A binder for this site on a bacterial PadR-family transcription regulator must handle nonpolar and charged chemistry side by side. Aromatic rings and prolines offer surface to cover, but they lie among acidic and basic side chains that are costly to bury without polar partners. All structures and shifts in binding described here are computed, and none has been measured.

Target sequence: MEPNLVQFKKGVLELCVLALLAKADSYGYDIASRLSDAIDMGEGTIYPLMRRMQKDGLVSTYFVESPSGPPRKYYTLTEQGRQSLNSQRTAWTAFTKAVHAVLGSDDTPSPAPAASSPTPTTLTVQKTVRNTQA

Starting minibinder, 93 residues: GLSLAEQVIRRLRAQPDINHRIAEFPANGRRYRVVVRIWPNPDDPEDVILNVRLEDIDTGGLVAARARVAAADDPPDEAAIDREVSRVAARLN

Here is the predicted structure of the unmutated complex.
Amino acid sequence: MEPNLVQFKKGVLELCVLALLAKADSYGYDIASRLSDAIDMGEGTIYPLMRRMQKDGLVSTYFVESPSGPPRKYYTLTEQGRQSLNSQRTAWTAFTKAVHAVLGSDDTPSPAPAASSPTPTTLTVQKTVRNTQA
Amino acid sequence: GLSLAEQVIRRLRAQPDINHRIAEFPANGRRYRVVVRIWPNPDDPEDVILNVRLEDIDTGGLVAARARVAAADDPPDEAAIDREVSRVAARLN
Repeated sequence: MEPNLVQFKKGVLELCVLALLAKADSYGYDIASRLSDAIDMGEGTIYPLMRRMQKDGLVSTYFVESPSGPPRKYYTLTEQGRQSLNSQRTAWTAFTKAVHAVLGSDDTPSPAPAASSPTPTTLTVQKTVRNTQA
Repeated sequence: GLSLAEQVIRRLRAQPDINHRIAEFPANGRRYRVVVRIWPNPDDPEDVILNVRLEDIDTGGLVAARARVAAADDPPDEAAIDREVSRVAARLN
């Protein structure tokens, strides 16, 4: 496992868990399995994260009875967790865009000497009163 | 006399294995069972789960159940178990 990749994955794990739980309540093994399939993170990382997220109020838990074994602990997204998902999703989008620009993945062409392009005339754009909401 | 919950608690406490106790009793013309389990939490070895179930013996149906998490190094004591048993037994009132 590339050590730098592990650190990058850890920075996004909470967002991924929030996104999974926004779709449906789930139990720890299912969450761990789906994240292992999607981003190759092991169970040893997921269970401590779930505990921290519960302590932070992002998720809550309830039990579903089993006929012959221990009850299964399900996680559900709290309202705070839903708000955090929305905030983190927005931050992630902005962050990845900024990272790509710094790494030289911006759309600026290679520095061949192009004929100079004049700076486009800046038009003052007035937003109309009809903003879309919801 | 003793309430139903107190009678069930006494029967459960008479059993030596605090992690797995079963009390069967009649109530309301039916047969019931309270099952107490303390399980390791399969999702977190630092925890145990106290599970208390009330079952209708005649139908095999689950009437009520409670589950609570506790630290494995500070597991539920008898008083904690009694409280959960009382809560499931209250469903028969």

The binder meets the target with three strands and a loop. The strands face the target's Phe63 and the neighboring loop that carries Glu65, Gly69, Pro70 and Pro71, while the binder's acidic loop reaches the target's helical residues Tyr47 and Arg51. Each candidate is made from, and compared with, the best design so far, called the incumbent.

## Candidate 1: V69A

V69A, on the binder's fourth strand, is predicted to boost binding greatly. Valine rests against the target's Phe63, whereas alanine touches its Lys73. Nearby contacts rearrange, and binder Asp43 and Asp47 gain salt bridges to target Arg72 and Lys73, respectively. The smaller side chain may let the binder settle into better charge pairing. This becomes the incumbent.

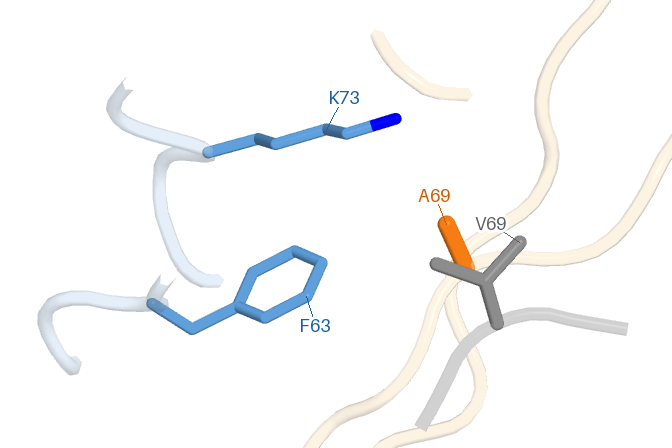
V69A beside target Phe63 and Lys73, with the old side chain gray, the new one orange and target residues blue. In every panel, a dashed line is a polar contact in that particular model; the text counts only contacts that most of the models share.

## Candidate 2: E46D

E46D, in the binder's loop, leaves computed binding about level. Both acids form a salt bridge with the target's Arg51, so this pairing seems to tolerate a side chain one carbon shorter. The incumbent stays.

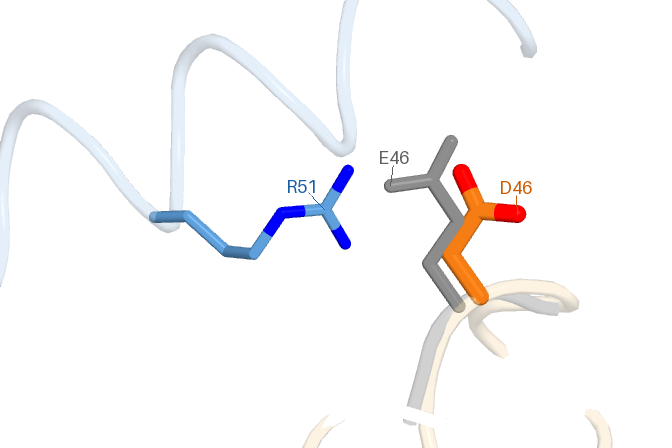
E46D beside target Arg51.

## Candidate 3: D43G

With D43G, in the same loop, computed binding goes up. Aspartate makes a salt bridge to target Arg72 and a backbone hydrogen bond to target Tyr47, while glycine only grazes the target's Tyr29, Glu43 and Tyr47. These contacts do not explain the gain, though glycine's backbone freedom might relax the loop. The change is kept.

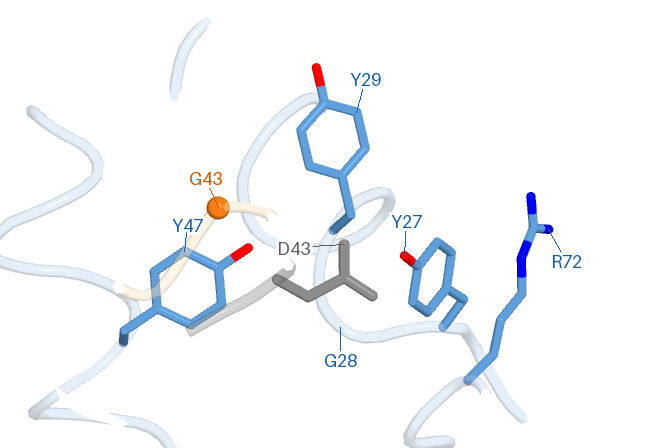
D43G among target Tyr27, Gly28, Tyr29, Tyr47 and Arg72.

## Candidate 4: N51E

N51E, on the third strand, ranks far lower and is dropped. The binder's Asn51 hydrogen-bonds to target Glu65 and lies against target Pro71. Glutamate keeps only the proline contact, probably because its charged side chain cannot donate a hydrogen bond to another acid.

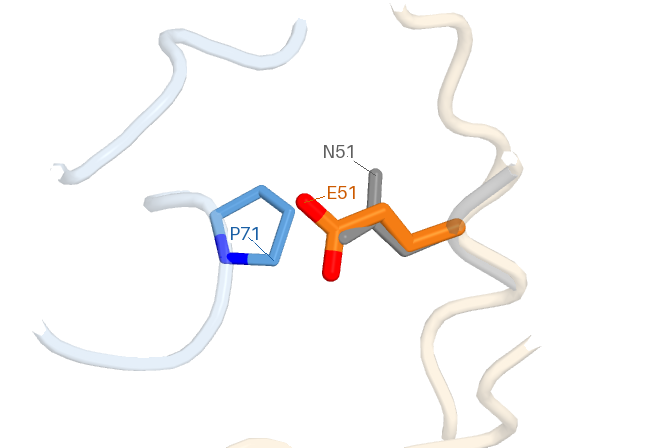
N51E near target Pro71, with the old binder laid onto the new pose.

## Candidate 5: E46D

E46D, now in a loop containing Gly43, again ranks about even with the incumbent. Either acid still reaches the target's Arg51, and the binder keeps its glutamate.

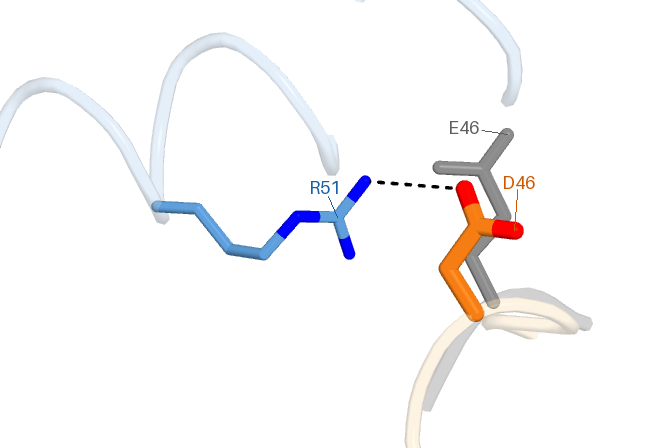
E46D with target Arg51.

## Candidate 6: D44V + A67M

D44V + A67M is predicted to diminish binding sharply and is set aside. In the incumbent, loop residue Asp44 touches target Tyr47 and pairs with target Arg51, while Ala67, on the fourth strand, fits against the target's Phe63 and Pro71. The variant cannot be placed reliably. Lost charge, crowding by methionine, or both could be responsible.

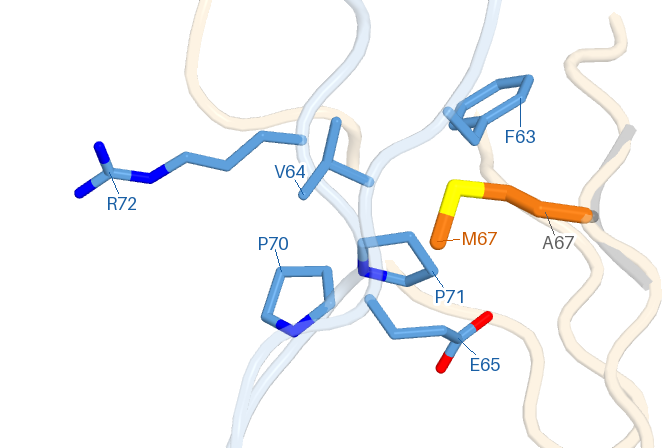
A67M near target Phe63, Glu65 and Pro71, with the variant laid onto the earlier design's pose.

## Candidate 7: R53Q

Computed binding goes down steeply with R53Q, on the third strand. The binder's Arg53 forms a salt bridge with target Glu65, and the glutamine variant has no dependable bound structure. Glutamine is shorter and neutral, which suggests that arginine's charge or reach matters here. Arginine stays.

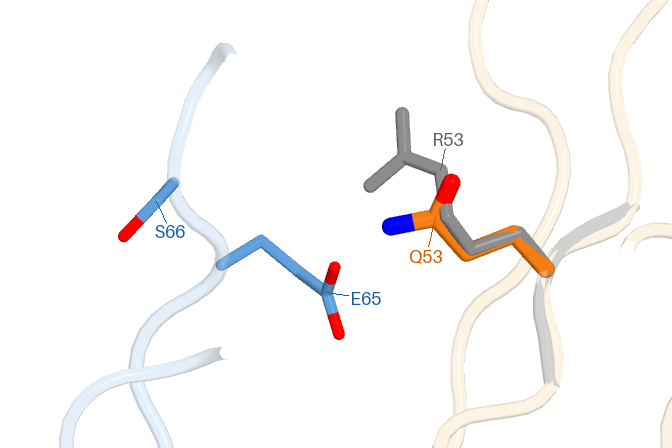
R53Q near target Glu65 and Ser66, with the variant overlaid on the earlier design's pose.

## Candidate 8: D44E

D44E ranks lower and is not kept. The longer acid still touches target Tyr47, but trades the target's Arg51 for a salt bridge to its Lys73 and a hydrogen bond to its Tyr75. Binder Gly43 also gains a backbone hydrogen bond to target Tyr47. The new partners apparently fail to make up for the original pairing.

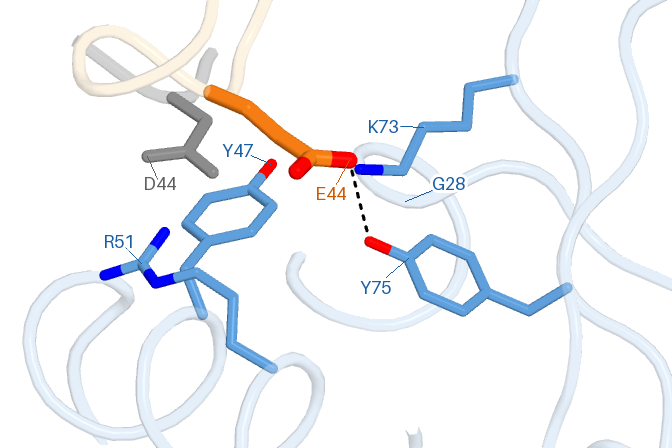
D44E among target Tyr47, Arg51, Lys73 and Tyr75.

## Candidate 9: D44T

D44T is predicted to diminish binding greatly, so the incumbent stands. No trustworthy pose emerges to compare with aspartate's contacts to target Tyr47 and Arg51. Threonine is polar but uncharged, making the loss of the salt bridge a plausible contributor.

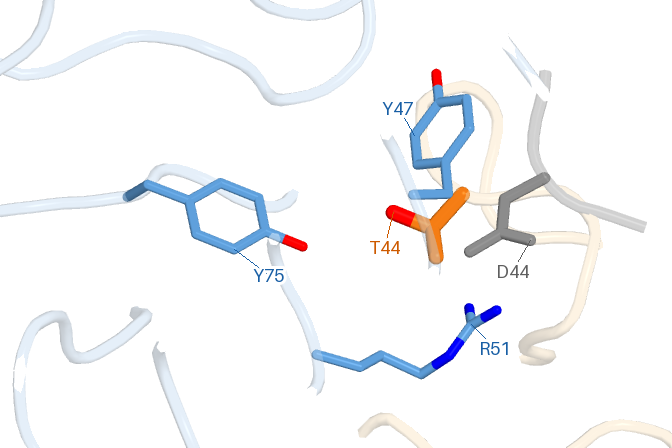
D44T near target Tyr47, Arg51 and Tyr75, with the variant placed on the earlier design's pose.

## Candidate 10: N51M

N51M ranks far lower and is discarded. Methionine preserves the contact with target Pro71 but not the hydrogen bond to target Glu65, which also loses touch with binder Ala65. Binder Trp39 and Gly43 gain contacts with target Pro71 and Tyr47, respectively, without rescuing the design. As with glutamate at this position, the missing hydrogen bond is the likely cost.

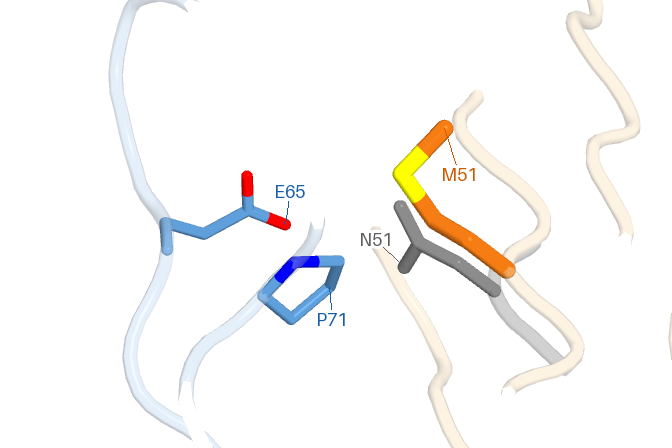
N51M beside target Glu65 and Pro71.

## Candidate 11: N41M + D47E

N41M + D47E is predicted to boost binding and becomes the incumbent. In the binder's loop, Asn41 scarcely reaches target Lys73, whereas methionine lies against both that lysine and target Phe63. On the third strand, Glu47 retains aspartate's salt bridge to target Lys73 and adds packing against target Arg51, as does binder Glu46. Both longer side chains may fill out the interface, but this comparison cannot divide the credit.

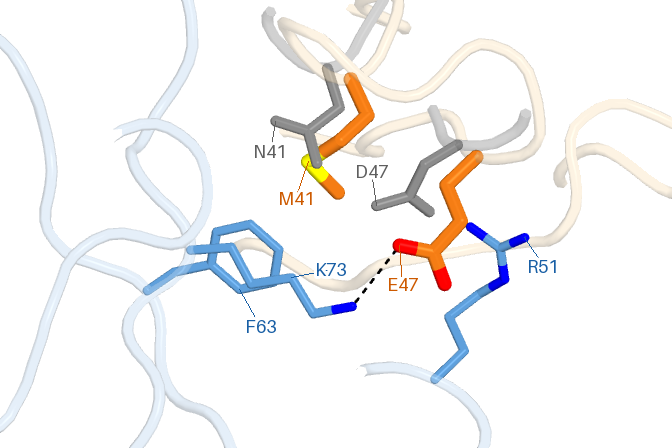
N41M + D47E beside target Arg51, Phe63 and Lys73.

## Candidate 12: A65E

With A65E, on the fourth strand, computed binding goes down. The binder's alanine sits against the target's Glu65, so a glutamate there brings two negative charges together. Binder Asn51 also loses its hydrogen bond to that target residue. Repulsion probably disturbs the local arrangement, and alanine is retained.

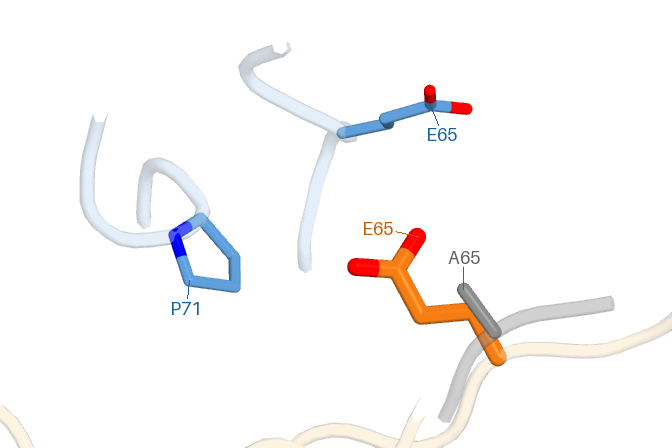
A65E near target Glu65 and Pro71.

## Candidate 13: M41N + R68I

M41N + R68I ranks lower and is dropped. Restoring asparagine gives up methionine's packing against target Phe63 and Lys73. Binder Ala69 also loses contact with that ring, although binder Pro45 now meets target Tyr47. At binder position 68, on the fourth strand, either residue merely brushes target Phe63. Losing methionine is the likelier cause, though the two changes are not separated.

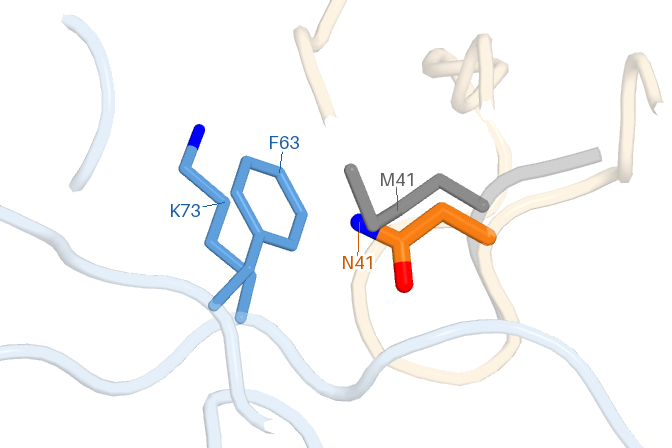
M41N beside target Phe63 and Lys73.

## Candidate 14: N51H + R66Q

N51H + R66Q leaves computed binding essentially unchanged, and the incumbent stays. Like asparagine, histidine hydrogen-bonds to target Glu65 and touches target Pro71, and it also packs against the glutamate. This fits a need for a hydrogen-bond donor at binder position 51. On the fourth strand, replacing Arg66 removes only a glancing contact with target Glu65.

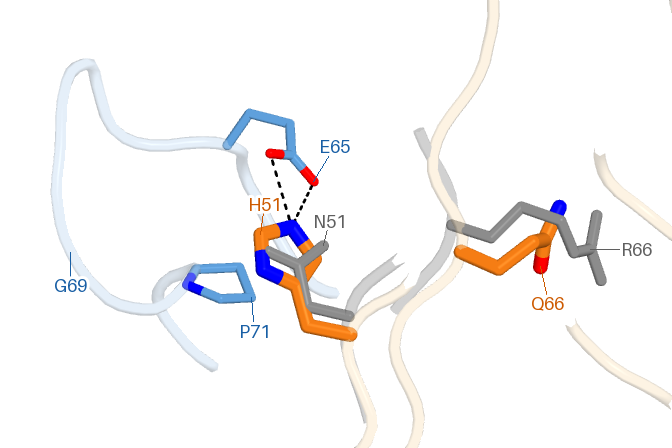
N51H + R66Q near target Glu65, Gly69 and Pro71.

## Candidate 15: D44I

D44I is predicted to diminish binding and is not adopted. Isoleucine still touches target Tyr47 but cannot form the salt bridge to target Arg51, and binder Glu46 and Glu47 stop packing against that arginine. Aspartate may help organize this charged cluster. The contacts leave unexplained why the drop is milder than with threonine in an earlier incumbent.

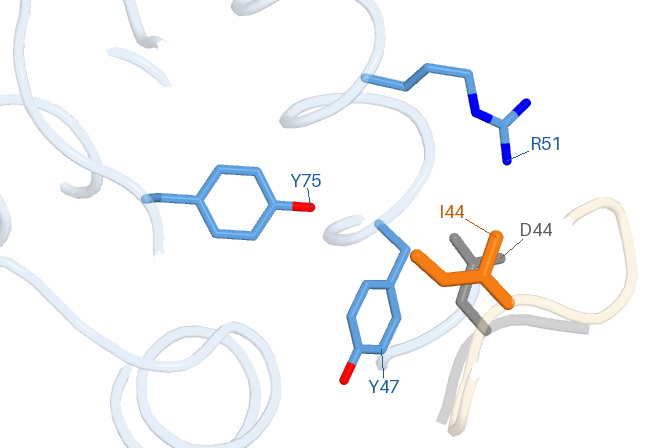
D44I among target Tyr47, Arg51 and Tyr75.

## Candidate 16: L62F

L62F, on the fourth strand, ranks about the same as the incumbent. Leucine and phenylalanine both lean on the target's Glu65, and the ring finds no additional partner. Leucine remains.

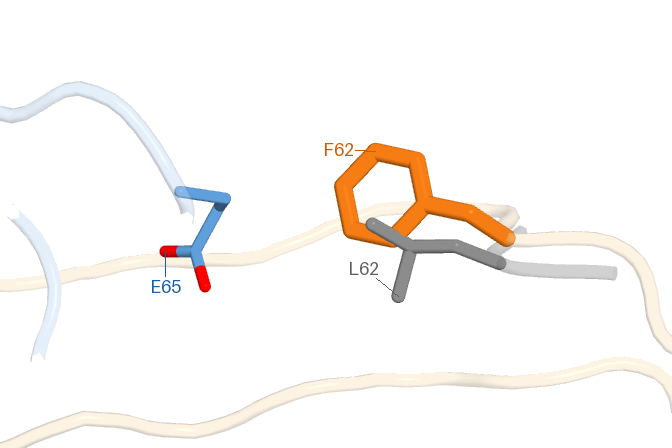
L62F beside target Glu65.

## Candidate 17: M41D

Computed binding goes down with M41D. Aspartate makes no lasting target contact in place of methionine's packing against target Phe63 and Lys73. Binder Ala69 again loses the ring, while binder Gly43 gains a backbone hydrogen bond to target Tyr47. Even beside a lysine, nonpolar reach seems more useful here than a short acid, and methionine stays.

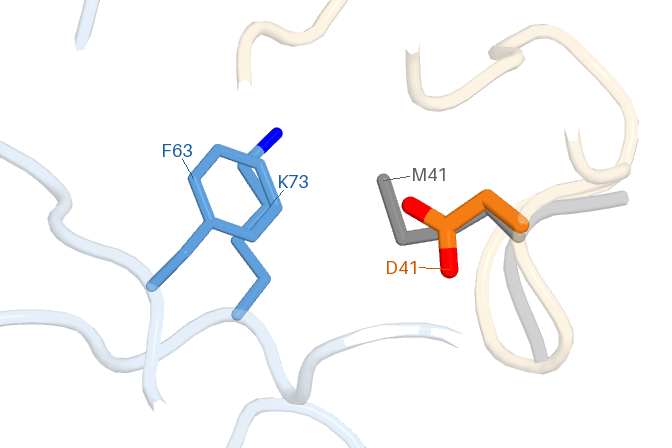
M41D near target Phe63 and Lys73.

## Candidate 18: R66Q

R66Q alone holds computed binding about steady and is not carried forward. Arginine and glutamine each only skim the target's Glu65, consistent with a peripheral role for this position.

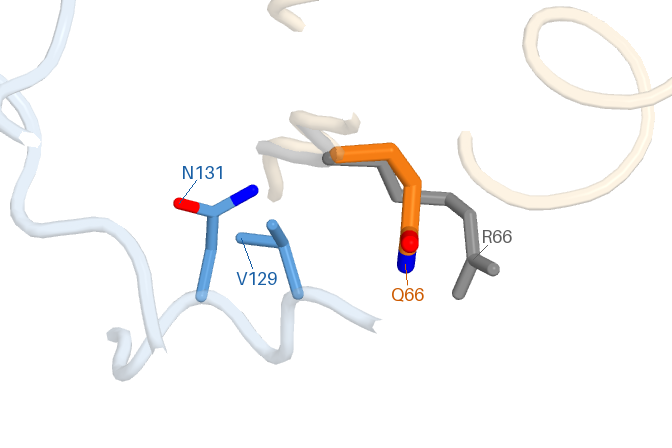
R66Q with target Val129 and Asn131, the old binder laid onto the new pose.

## What the predictions favor

The best design is candidate 11, which carries V69A + D43G + N41M + D47E. It ranks far higher than the start, and its interface is predicted with confidence.

Final sequence: GLSLAEQVIRRLRAQPDINHRIAEFPANGRRYRVVVRIWPMPGDPEEVILNVRLEDIDTGGLVAARARAAAADDPPDEAAIDREVSRVAARLN

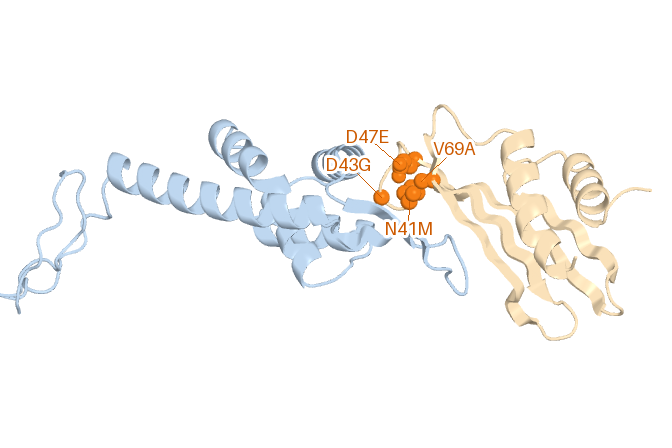
The whole final complex, with the target pale blue, the binder pale orange and side chains that differ from the start as orange spheres.

Around the target's Glu65, the predictions favor a positive charge at binder position 53 and a hydrogen-bond donor at 51, where asparagine serves and histidine appears tolerated. Facing the target's Arg51 and Lys73, they favor acids on the binder: aspartate specifically at 44, either acid at 46, and glutamate at 47, whose benefit is seen only together with Met41.

The modelled nonpolar contact comes from binder Trp39 and Pro42 on target Pro70, binder Ile49 and Ala67 on target Phe63 and Pro71, and binder Met41 spanning target Phe63 and Lys73. Of these, only Met41 is varied on its own. Small residues are favored at binder positions 69 and 43, while the changes tried at 62 and 66 matter little. The predictions argue against acids at binder positions 51 and 65, a short polar residue at 41, a nonpolar one at 51, and removing the charge from Asp44 or Arg53.